Side-chain requirements for an antibody Fv against a Parcubacteria peptidase A2 domain protein

The site on the peptidase A2 domain-containing protein from the Parcubacteria group posed a mixed chemical problem. It combined a strand, a helix and several loops, in which exposed backbone groups and charged side chains lay beside hydrophobic ones. An antibody Fv had to cover the nonpolar surface while compensating any polar groups that it removed from water. Every structure and binding outcome described here was predicted by computation, and none was measured.

Target sequence: MKFEYTSVFGTNAKGRLIKRPLVELELIGKRKNLKALGLLDSGADTTMMNLEYAKALDISLDTEKQKEYIGIGGARIPCFLSLITLKVKHFEKPITTAVAFIDSPSVDILLGQEDFFERFRVKFEKDHDVFELSPSPKVRD

Starting Fv: VH: EVQLVESGGGLVQPGGSLRLSCAASGFIVISYDTSWVRQAPGKGLEWVATIIGLGGSTYYLDSVKGRFTISRDSSKNTLYLQMNSLRAEDTAVYYCAPEFENFLLYWGQGTLVTVSS VL: DIQMTQSPSSLSASVGDRVTITCKASQNIKNALAWYQQKPGKAPKTLIYLAYRLETGVPSRFSGSGSGTDFTLTISSLQPEDFATYFCLQGYRPPSTFGQGTKVEIK

Co-folded model of the target and the binder:
């Protein structure tokens, strides 16, 4: 399944248009499902979400299970490990994934290697401003 | 389903202020770049302002910079447009529209702002 | 910013006519163009995105074509409910910018 890269406000250092591989997700909440955008990040081990997404989904976070994430530059950032169920646009099967909810203004939704990249083959065709998702042949339900 | 409900429009004198609200449902407002777009009576559509999803950088049409402020409240899933120093040329129906797949695919019904002596 | 120029600004046509509306971008926008229909007092409704992809629920008499800088919306057989204003939008580079609109009147 092919998706368009998303154009972002601003320009890169060369004054050129910035495009990112964002995919639309349906986050499965207690009362309603909510649409959100996730960045495909093959460099992330675990899927990460801003803490605001836990609030939006009414997910209770256990303060006794608070951990620290070591960010770029060695910063210690509070995070809360949880589970979330999501559907990727155009794919009917939900995915339940481990998620780190992170209190950082630089984190939105980063789709990581654990759970997400285990379930999808991803082909980036940046020269055509598209990327392709297909289910992995090794997917267990 | 995605729904947007604009409110807060009305009649105001030049130099006055209004705050528009856009209540969003079906999507998480901090995940999407969301814009205010206006349409003067009998005229075309004009982009006014955008707030970037997470991080909240803001961008404005030159003629409204310094007078209008776009903001949001993530706990209420609501977008705002604070309009100060209003001018007759700001008279329009104001829509909020999130950006899906590089386009403004969903629109509310709009709220009318009339700036008149 | 990318300027979008529509033509004509208005037209009158009869039911059953083929109607063509054009949109020209000031620079190459690839296929990043959408077409909207707006009826009086109503919000815009998406007809076509990515130059040629029909939105769900839009009648097949609507079609889009073009790439680069020149784009066309075609209504193959005009119906009474197609009385509206039509406009294009580029989705290539923020901010999104609009054509000035084309008013279609039924004779």
């Amino acid at each position: 399944m092919k998706f368009e890269y998303t154009s972002v406000f601003g320009t890169n250092a060369k004054g050129r248009l910035i495009k990112r591989p964002l995919v639309e997700l349906e986050l499965i909440g207690k009362r309603k499902n909510l649409k959100a955008l996730g960045l495909l990040d093959s460099g992330a081990d675990t899927t990460m979400m801003n803490l605001e997404y836990a609030k939006a989904l009414d997910i209770s976070l256990d303060t006794e299970k608070q951990k620290e994430y070591i960010g770029i530059g060695g910063a210690r950032i509070p995070c809360f490990l949880s589970l979330i169920t999501l559907k990727v646009k155009h794919f009917e099967k939900p995915i339940t994934t481990a998620v780190a909810f992170i209190d950082s203004p630089s984190v939105d939704i980063l789709l990581g290697q654990e759970d997400f990249f285990e379930r999808f083959r991803v082909k980036f065709e940046k020269d055509h401003d598209v990327f392709e998702l297909s289910p992995s042949p090794k997917v267990r339900d | 389903e995605v729904q947007l409900v604009e409110s807060g429009g009305g009649l105001v004198q030049p130099g006055g202020s209004l705050r528009l609200s856009c209540a969003a449902s079906g999507f998480i407002v901090i995940s999407y770049d969301t814009s205010w777009v206006r349409q003067a009576p009998g005229k075309g559509l004009e982009w006014v302002a955008t707030i970037i999803g997470l991080g909240g950088s803001t961008y404005y049409l030159d003629s409204v910079k310094g007078r209008f402020t776009i903001s949001r409240d993530s706990s209420k899933n609501t977008l705002y447009l604070q309009m100060n120093s209003l001018r007759a040329e700001d008279t329009a129906v104001y829509y909020c529209a999130p950006e899906f797949e590089n386009f403004l695919l969903y629109w509310g019904q709009g709220t009318l702002v009339t700036v008149s002596s | 910013d990318i300027q979008m120029t529509q033509s004509p600004s208005s037209l009158s046509a009869s039911v059953g006519d083929r109607v063509t509306i054009t949109c020209k971008a000031s620079q190459n926008i690839k296929n990043a163009l959408a077409w909207y229909q707006q009826k009086p007092g109503k919000a815009p409704k998406t007809l076509i995105y990515l130059a040629y992809r029909l939105e769900t629920g839009v009648p097949s008499r609507f079609s889009g074509s073009g790439s680069g800088t020149d784009f066309t919306l075609t209504i193959s057989s005009l119906q009474p409910e197609d009385f509206a204003t039509y406009f294009c939008l580029q989705g290539y580079r923020p901010p999104s910018t609009f054509g000035q609109g084309t008013k279609v009147e039924i004779k």

The prefixes H: and L: mark the binder's heavy and light chains, and target residues carry no prefix. Numbering is sequential along each chain and follows no antibody scheme. The starting Fv served as the first lead.

1. The first candidate combined H:Y59->R, L:P94->I and L:P95->H, and predicted affinity fell sharply. In the starting Fv, H:Y59 of CDR-H2 and both CDR-L3 prolines lay against F9, with L:P94 also touching S7 and V8. The candidate could not be placed reliably on the target. Disruption of the nonpolar enclosure around F9 was a plausible cause, although no single replacement could be blamed.

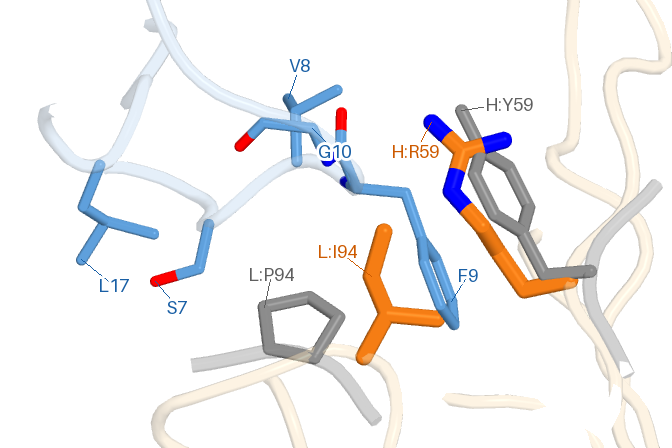
L:P94->I and H:Y59->R are overlaid on the earlier pose near S7, V8 and F9, with old side chains gray, new ones orange and target residues blue. These views use one predicted model apiece and draw its polar contacts as dashes; the text goes by what most predictions agree on, which may be fewer bonds.

2. H:S31->W, in CDR-H1, was predicted to be strongly deleterious. The serine had fitted against A36 and Y53 while hydrogen bonding to Y53 and the L37 backbone. With tryptophan, no dependable complex emerged, suggesting that the indole was too large for this close polar fit.

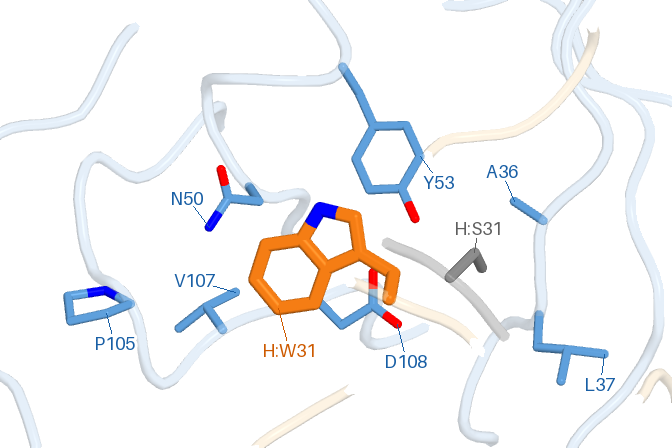
H:S31->W is shown with target residues including A36, L37 and Y53.

3. Together, H:I30->K, H:Y59->W and L:R93->Y were predicted to weaken binding greatly. H:I30 had contacted the helix at E52 and Y53, H:Y59 had met F9, and L:R93 had rested on L17. Although lysine could in principle pair with E52, the model was too uncertain to show new contacts or locate the damage.

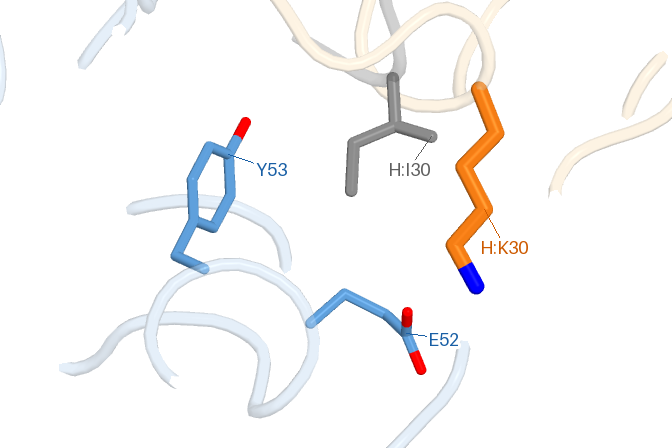
H:I30->K is shown beside E52 and Y53.

4. With H:S31->G and H:Y59->L, predicted affinity dropped steeply. Glycine removed the hydroxyl available for hydrogen bonding near L37 and Y53, while leucine removed an aromatic partner of F9. Either loss might have explained why the binding orientation became uncertain, and the starting Fv remained the current lead.

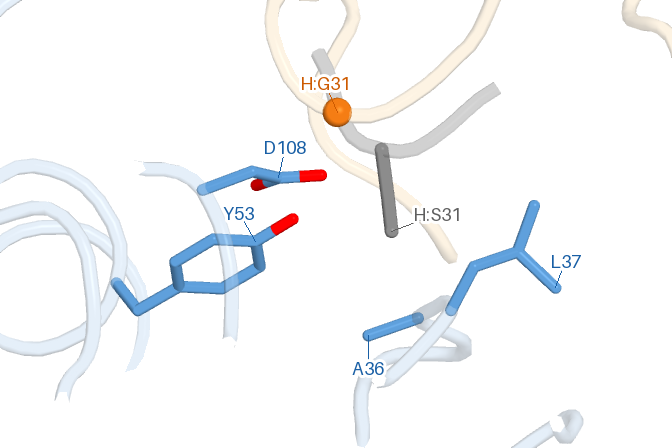
H:S31->G is shown with A36, L37, Y53 and D108.

5. The pair H:D33->P and L:K30->N was predicted to improve binding. Neither residue at H:33 made persistent target contact, and the CDR-L1 replacement gave up a salt bridge to D129. Elsewhere, H:L54 gained contact with E52, and H:N102 settled against S7 while losing its hydrogen bond to the Y5 backbone. Proline may have stiffened CDR-H1 or removed an unfavorable charge, but the contacts did not establish a cause. Both replacements were carried forward.

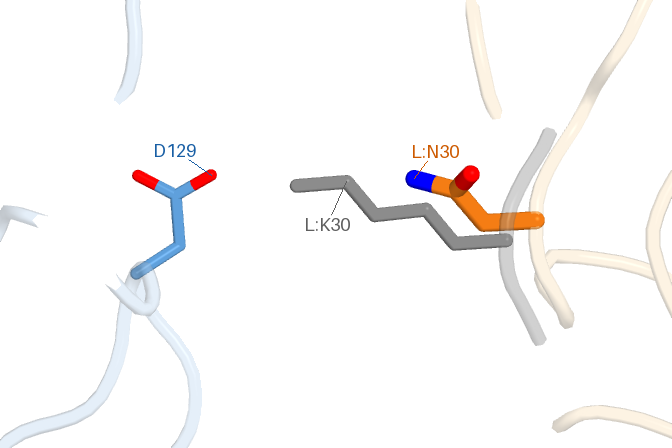
L:K30->N is shown beside D129.

6. H:G26->S, H:S31->T and H:Y59->K were predicted to impair binding severely relative to the current lead. H:G26 had formed a backbone hydrogen bond with K35, H:S31 had bonded to L37 and Y53, and H:Y59 had touched F9. No trustworthy arrangement was obtained. Threonine's extra methyl group might have crowded the serine site, but the accompanying replacements left this unresolved.

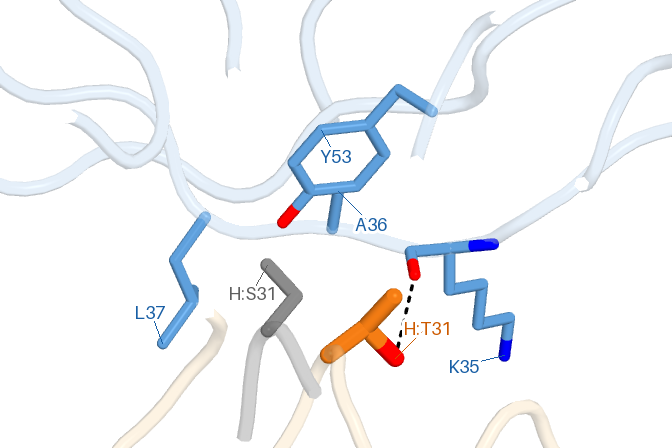
H:S31->T is shown with K35, A36, L37 and Y53.

7. The CDR-H3 replacement H:N102->D caused a large fall in predicted affinity. Asparagine had lain against S7 and hydrogen bonded to its backbone, whereas the aspartate candidate had no well-defined placement. Because the two side chains are similar in shape, the likely cause was the added negative charge or the loss of the amide donor.

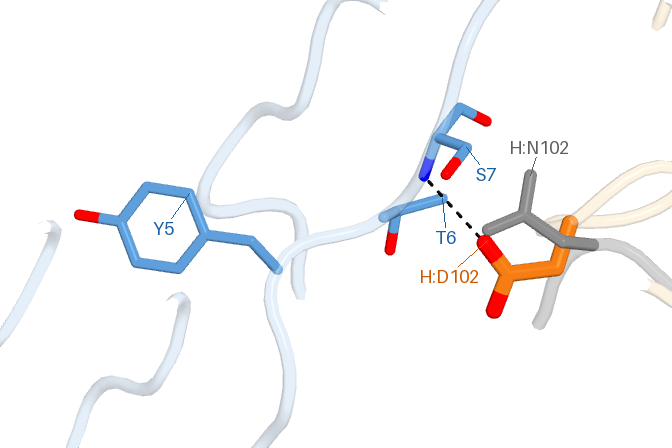
H:N102->D is shown alongside Y5, T6 and S7.

8. H:T50->E, in CDR-H2, was predicted to weaken binding. Threonine had touched F9, but glutamate found no lasting partner, and H:F100 also lost contact with E24. A carboxylate, which is costly to desolvate, was probably ill suited to the surroundings of the phenyl ring.

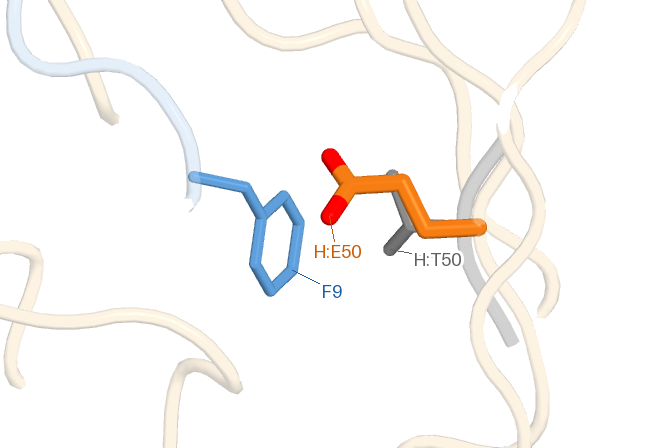
H:T50->E is shown next to F9.

9. For H:Y32->W, the predicted effect was strongly deleterious. This CDR-H1 tyrosine had lain along K35, A36 and L37, forming hydrogen bonds to E24 and the A36 backbone. The candidate yielded no credible complex, perhaps because the wider ring, which also lacked the hydroxyl, could not fit along the strand.

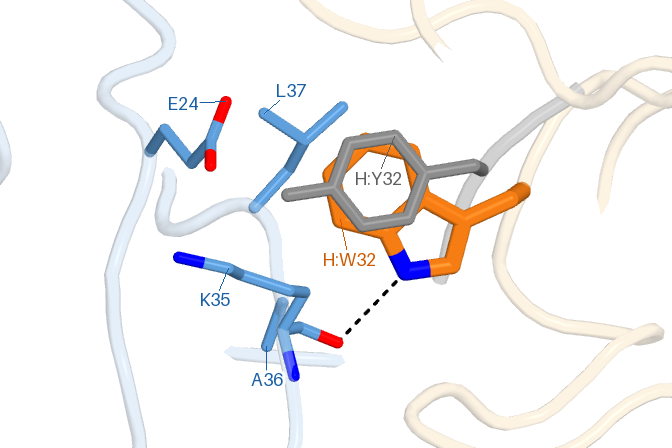
H:Y32->W is shown with E24, K35, A36 and L37.

10. H:I52->Q, in CDR-H2, was predicted to be neutral. Glutamine preserved the contact that isoleucine had made with F9 and added a hydrogen bond to its backbone. That bond may only have repaid the cost of desolvating the amide, and the current lead kept isoleucine.

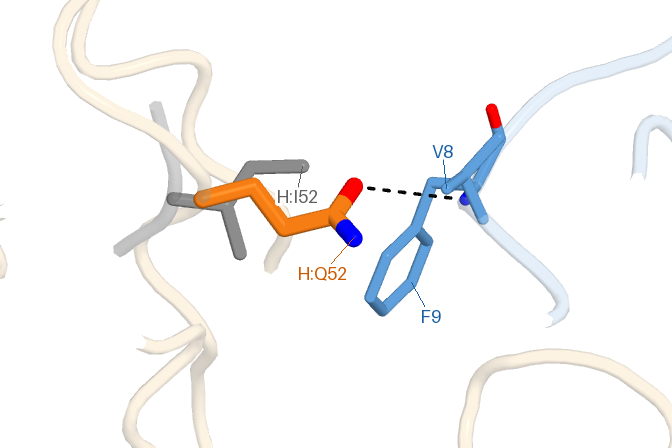
H:I52->Q is shown near V8 and F9.

11. With H:E99->S in CDR-H3, predicted affinity fell. Neither side chain touched the target consistently, so direct contacts did not explain the result. An effect on loop conformation or electrostatics was possible, and glutamate was retained.

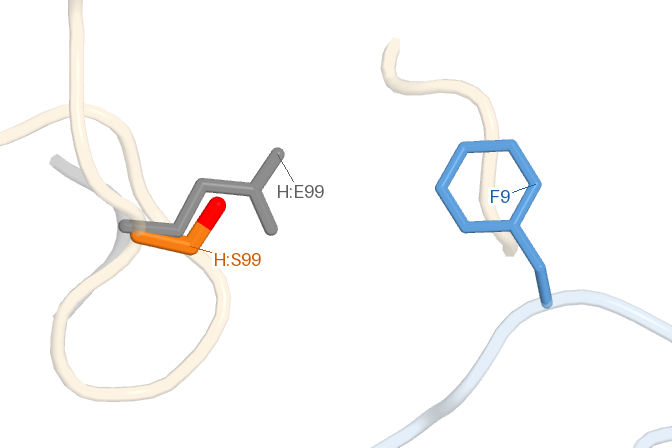
H:E99->S is shown with F9.

12. The combination of H:L54->I, H:G55->R and H:E101->N was predicted to strengthen binding. In CDR-H2, H:I54 kept the contacts with N50 and D108 and exchanged E52 for P105. H:R55 leaned on P105, which glycine had only grazed, and hydrogen bonded to S106. In CDR-H3, H:N101 traded a salt bridge with K89 for contact with T6 and a hydrogen bond to the S7 backbone. The Fv also shifted, bringing H:I28 against L57, H:S74 against E52 and H:F100 against T6. It lost the contact of H:V2 with K35 and the hydrogen bonds from H:Y32 to E24 and from H:N102 to S7. Closer engagement of the target loops may have outweighed these losses, although individual contributions were not separable. All three replacements entered the current lead.

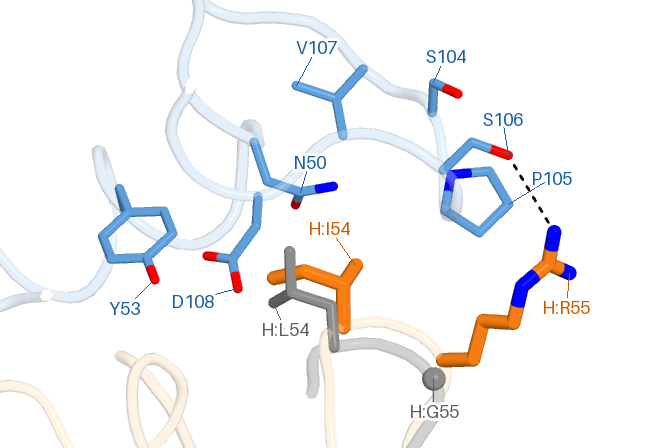
H:L54->I and H:G55->R are shown with target residues including N50, P105, S106 and D108.

13. H:I28->F, in CDR-H1, was predicted to impair binding. Phenylalanine kept the backbone hydrogen bond with K35 and the contacts with L34, Y53, A56 and L57, and also reached L27 and A36. H:V2 regained K35, H:Y32 bonded again to E24 and H:W47 met F9, but H:S74 no longer rested on E52, nor H:F100 on T6 and L37. The larger ring may have been accommodated at the expense of the fit elsewhere, and it was not kept.

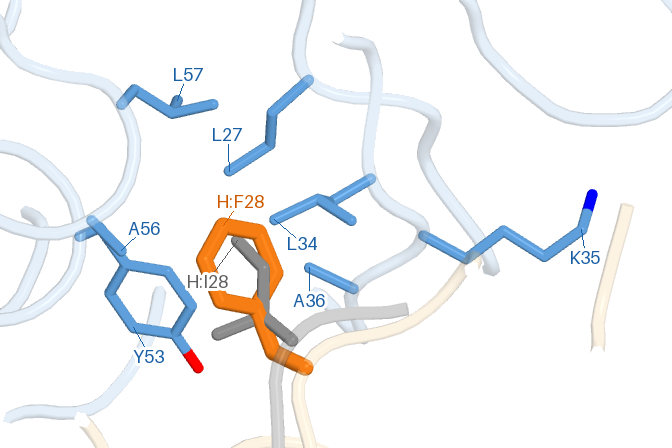
H:I28->F is shown among target residues including L27, L34, Y53, A56 and L57.

14. After H:F103->R in CDR-H3, predicted affinity rose. Neither residue had a stable target contact, and the only contact gained was between L:A32 and L17. The benefit was presumably indirect, perhaps arising from the conformation of the loop or its seating against the light chain. This candidate became the current lead.

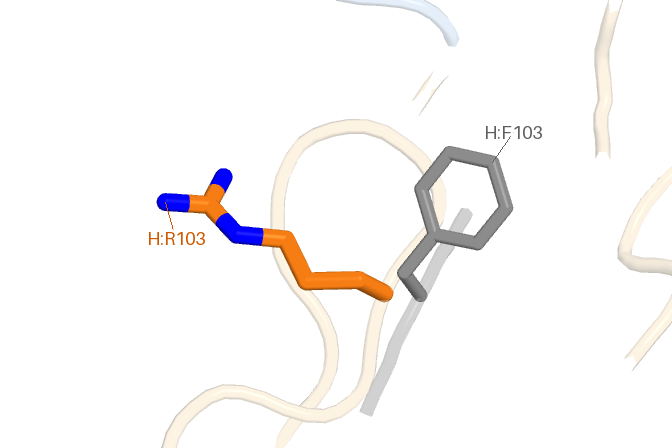
H:F103->R is shown with no target residue near enough to be drawn.

15. H:G26->S, H:I28->V and L:L50->Y left predicted affinity essentially unchanged. Both heavy-chain positions kept their backbone hydrogen bonds with K35, but the shorter valine held only L34 and Y53, losing A56 and L57. In CDR-L2, L:Y50 maintained contact with S7 and added a hydrogen bond to its backbone. H:S74 gained K55, while L:A32 lost L17. These gains and losses may have cancelled, and none of the replacements was carried forward.

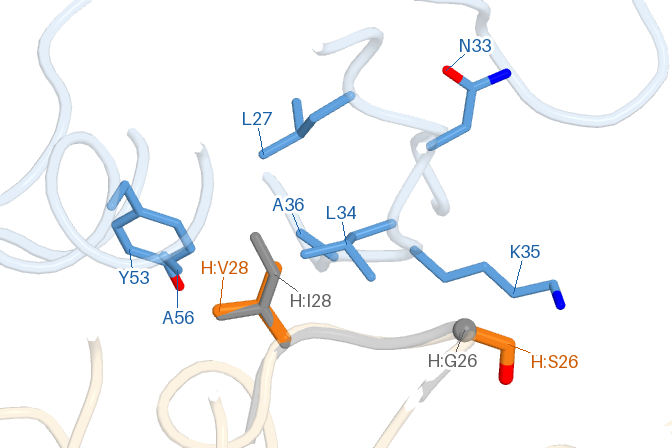
H:I28->V and H:G26->S are shown with target residues including L34, K35, Y53 and A56.

The best design overall was candidate 14, whose predicted affinity was far above that of the starting Fv. It carried H:D33->P, H:L54->I, H:G55->R, H:E101->N, H:F103->R and L:K30->N.

Final Fv: VH: EVQLVESGGGLVQPGGSLRLSCAASGFIVISYPTSWVRQAPGKGLEWVATIIGIRGSTYYLDSVKGRFTISRDSSKNTLYLQMNSLRAEDTAVYYCAPEFNNRLLYWGQGTLVTVSS VL: DIQMTQSPSSLSASVGDRVTITCKASQNINNALAWYQQKPGKAPKTLIYLAYRLETGVPSRFSGSGSGTDFTLTISSLQPEDFATYFCLQGYRPPSTFGQGTKVEIK

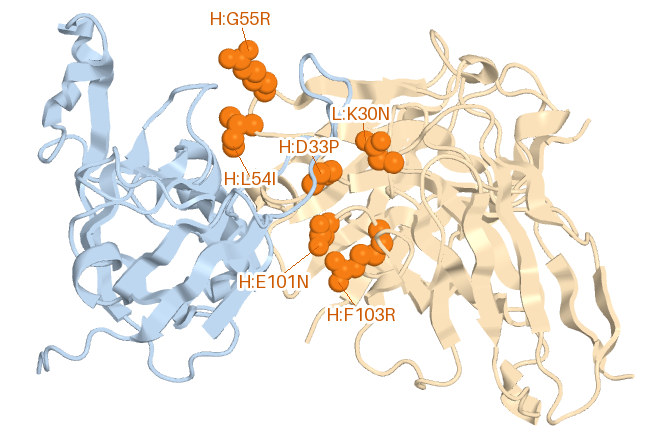
The whole final complex is shown with the target pale blue, the binder pale orange and side chains that differ from the start as orange spheres.

Along the target strand and helix, the predictions favored a closely fitted CDR-H1. This meant backbone hydrogen bonds from H:G26 and H:I28 to K35, an aliphatic side chain at H:28, a small hydroxyl-bearing serine at H:31 and tyrosine at H:32. Around F9, they favored mainly nonpolar contact, supplied in the final model by H:P33, H:I52 and L:P94, although glutamine was tolerated at H:52. Glutamate, which also touched F9 in that model, was preferred to serine at H:99.

At the other loop contacts, the predictions favored H:I54 and H:R55 against P105 together with a neutral amide at H:101 beside T6 and S7, supported only as a set. They also preferred asparagine to aspartate at H:102, and arginine to phenylalanine at H:103, outside the direct interface. They argued against larger aromatic rings at H:28, H:31 and H:32 and against carboxylates at H:50 and H:102. Replacing H:Y59 warranted caution, since every such candidate was predicted to bind far more weakly, though it was never replaced alone. Added contacts or hydrogen bonds did not by themselves ensure higher predicted affinity.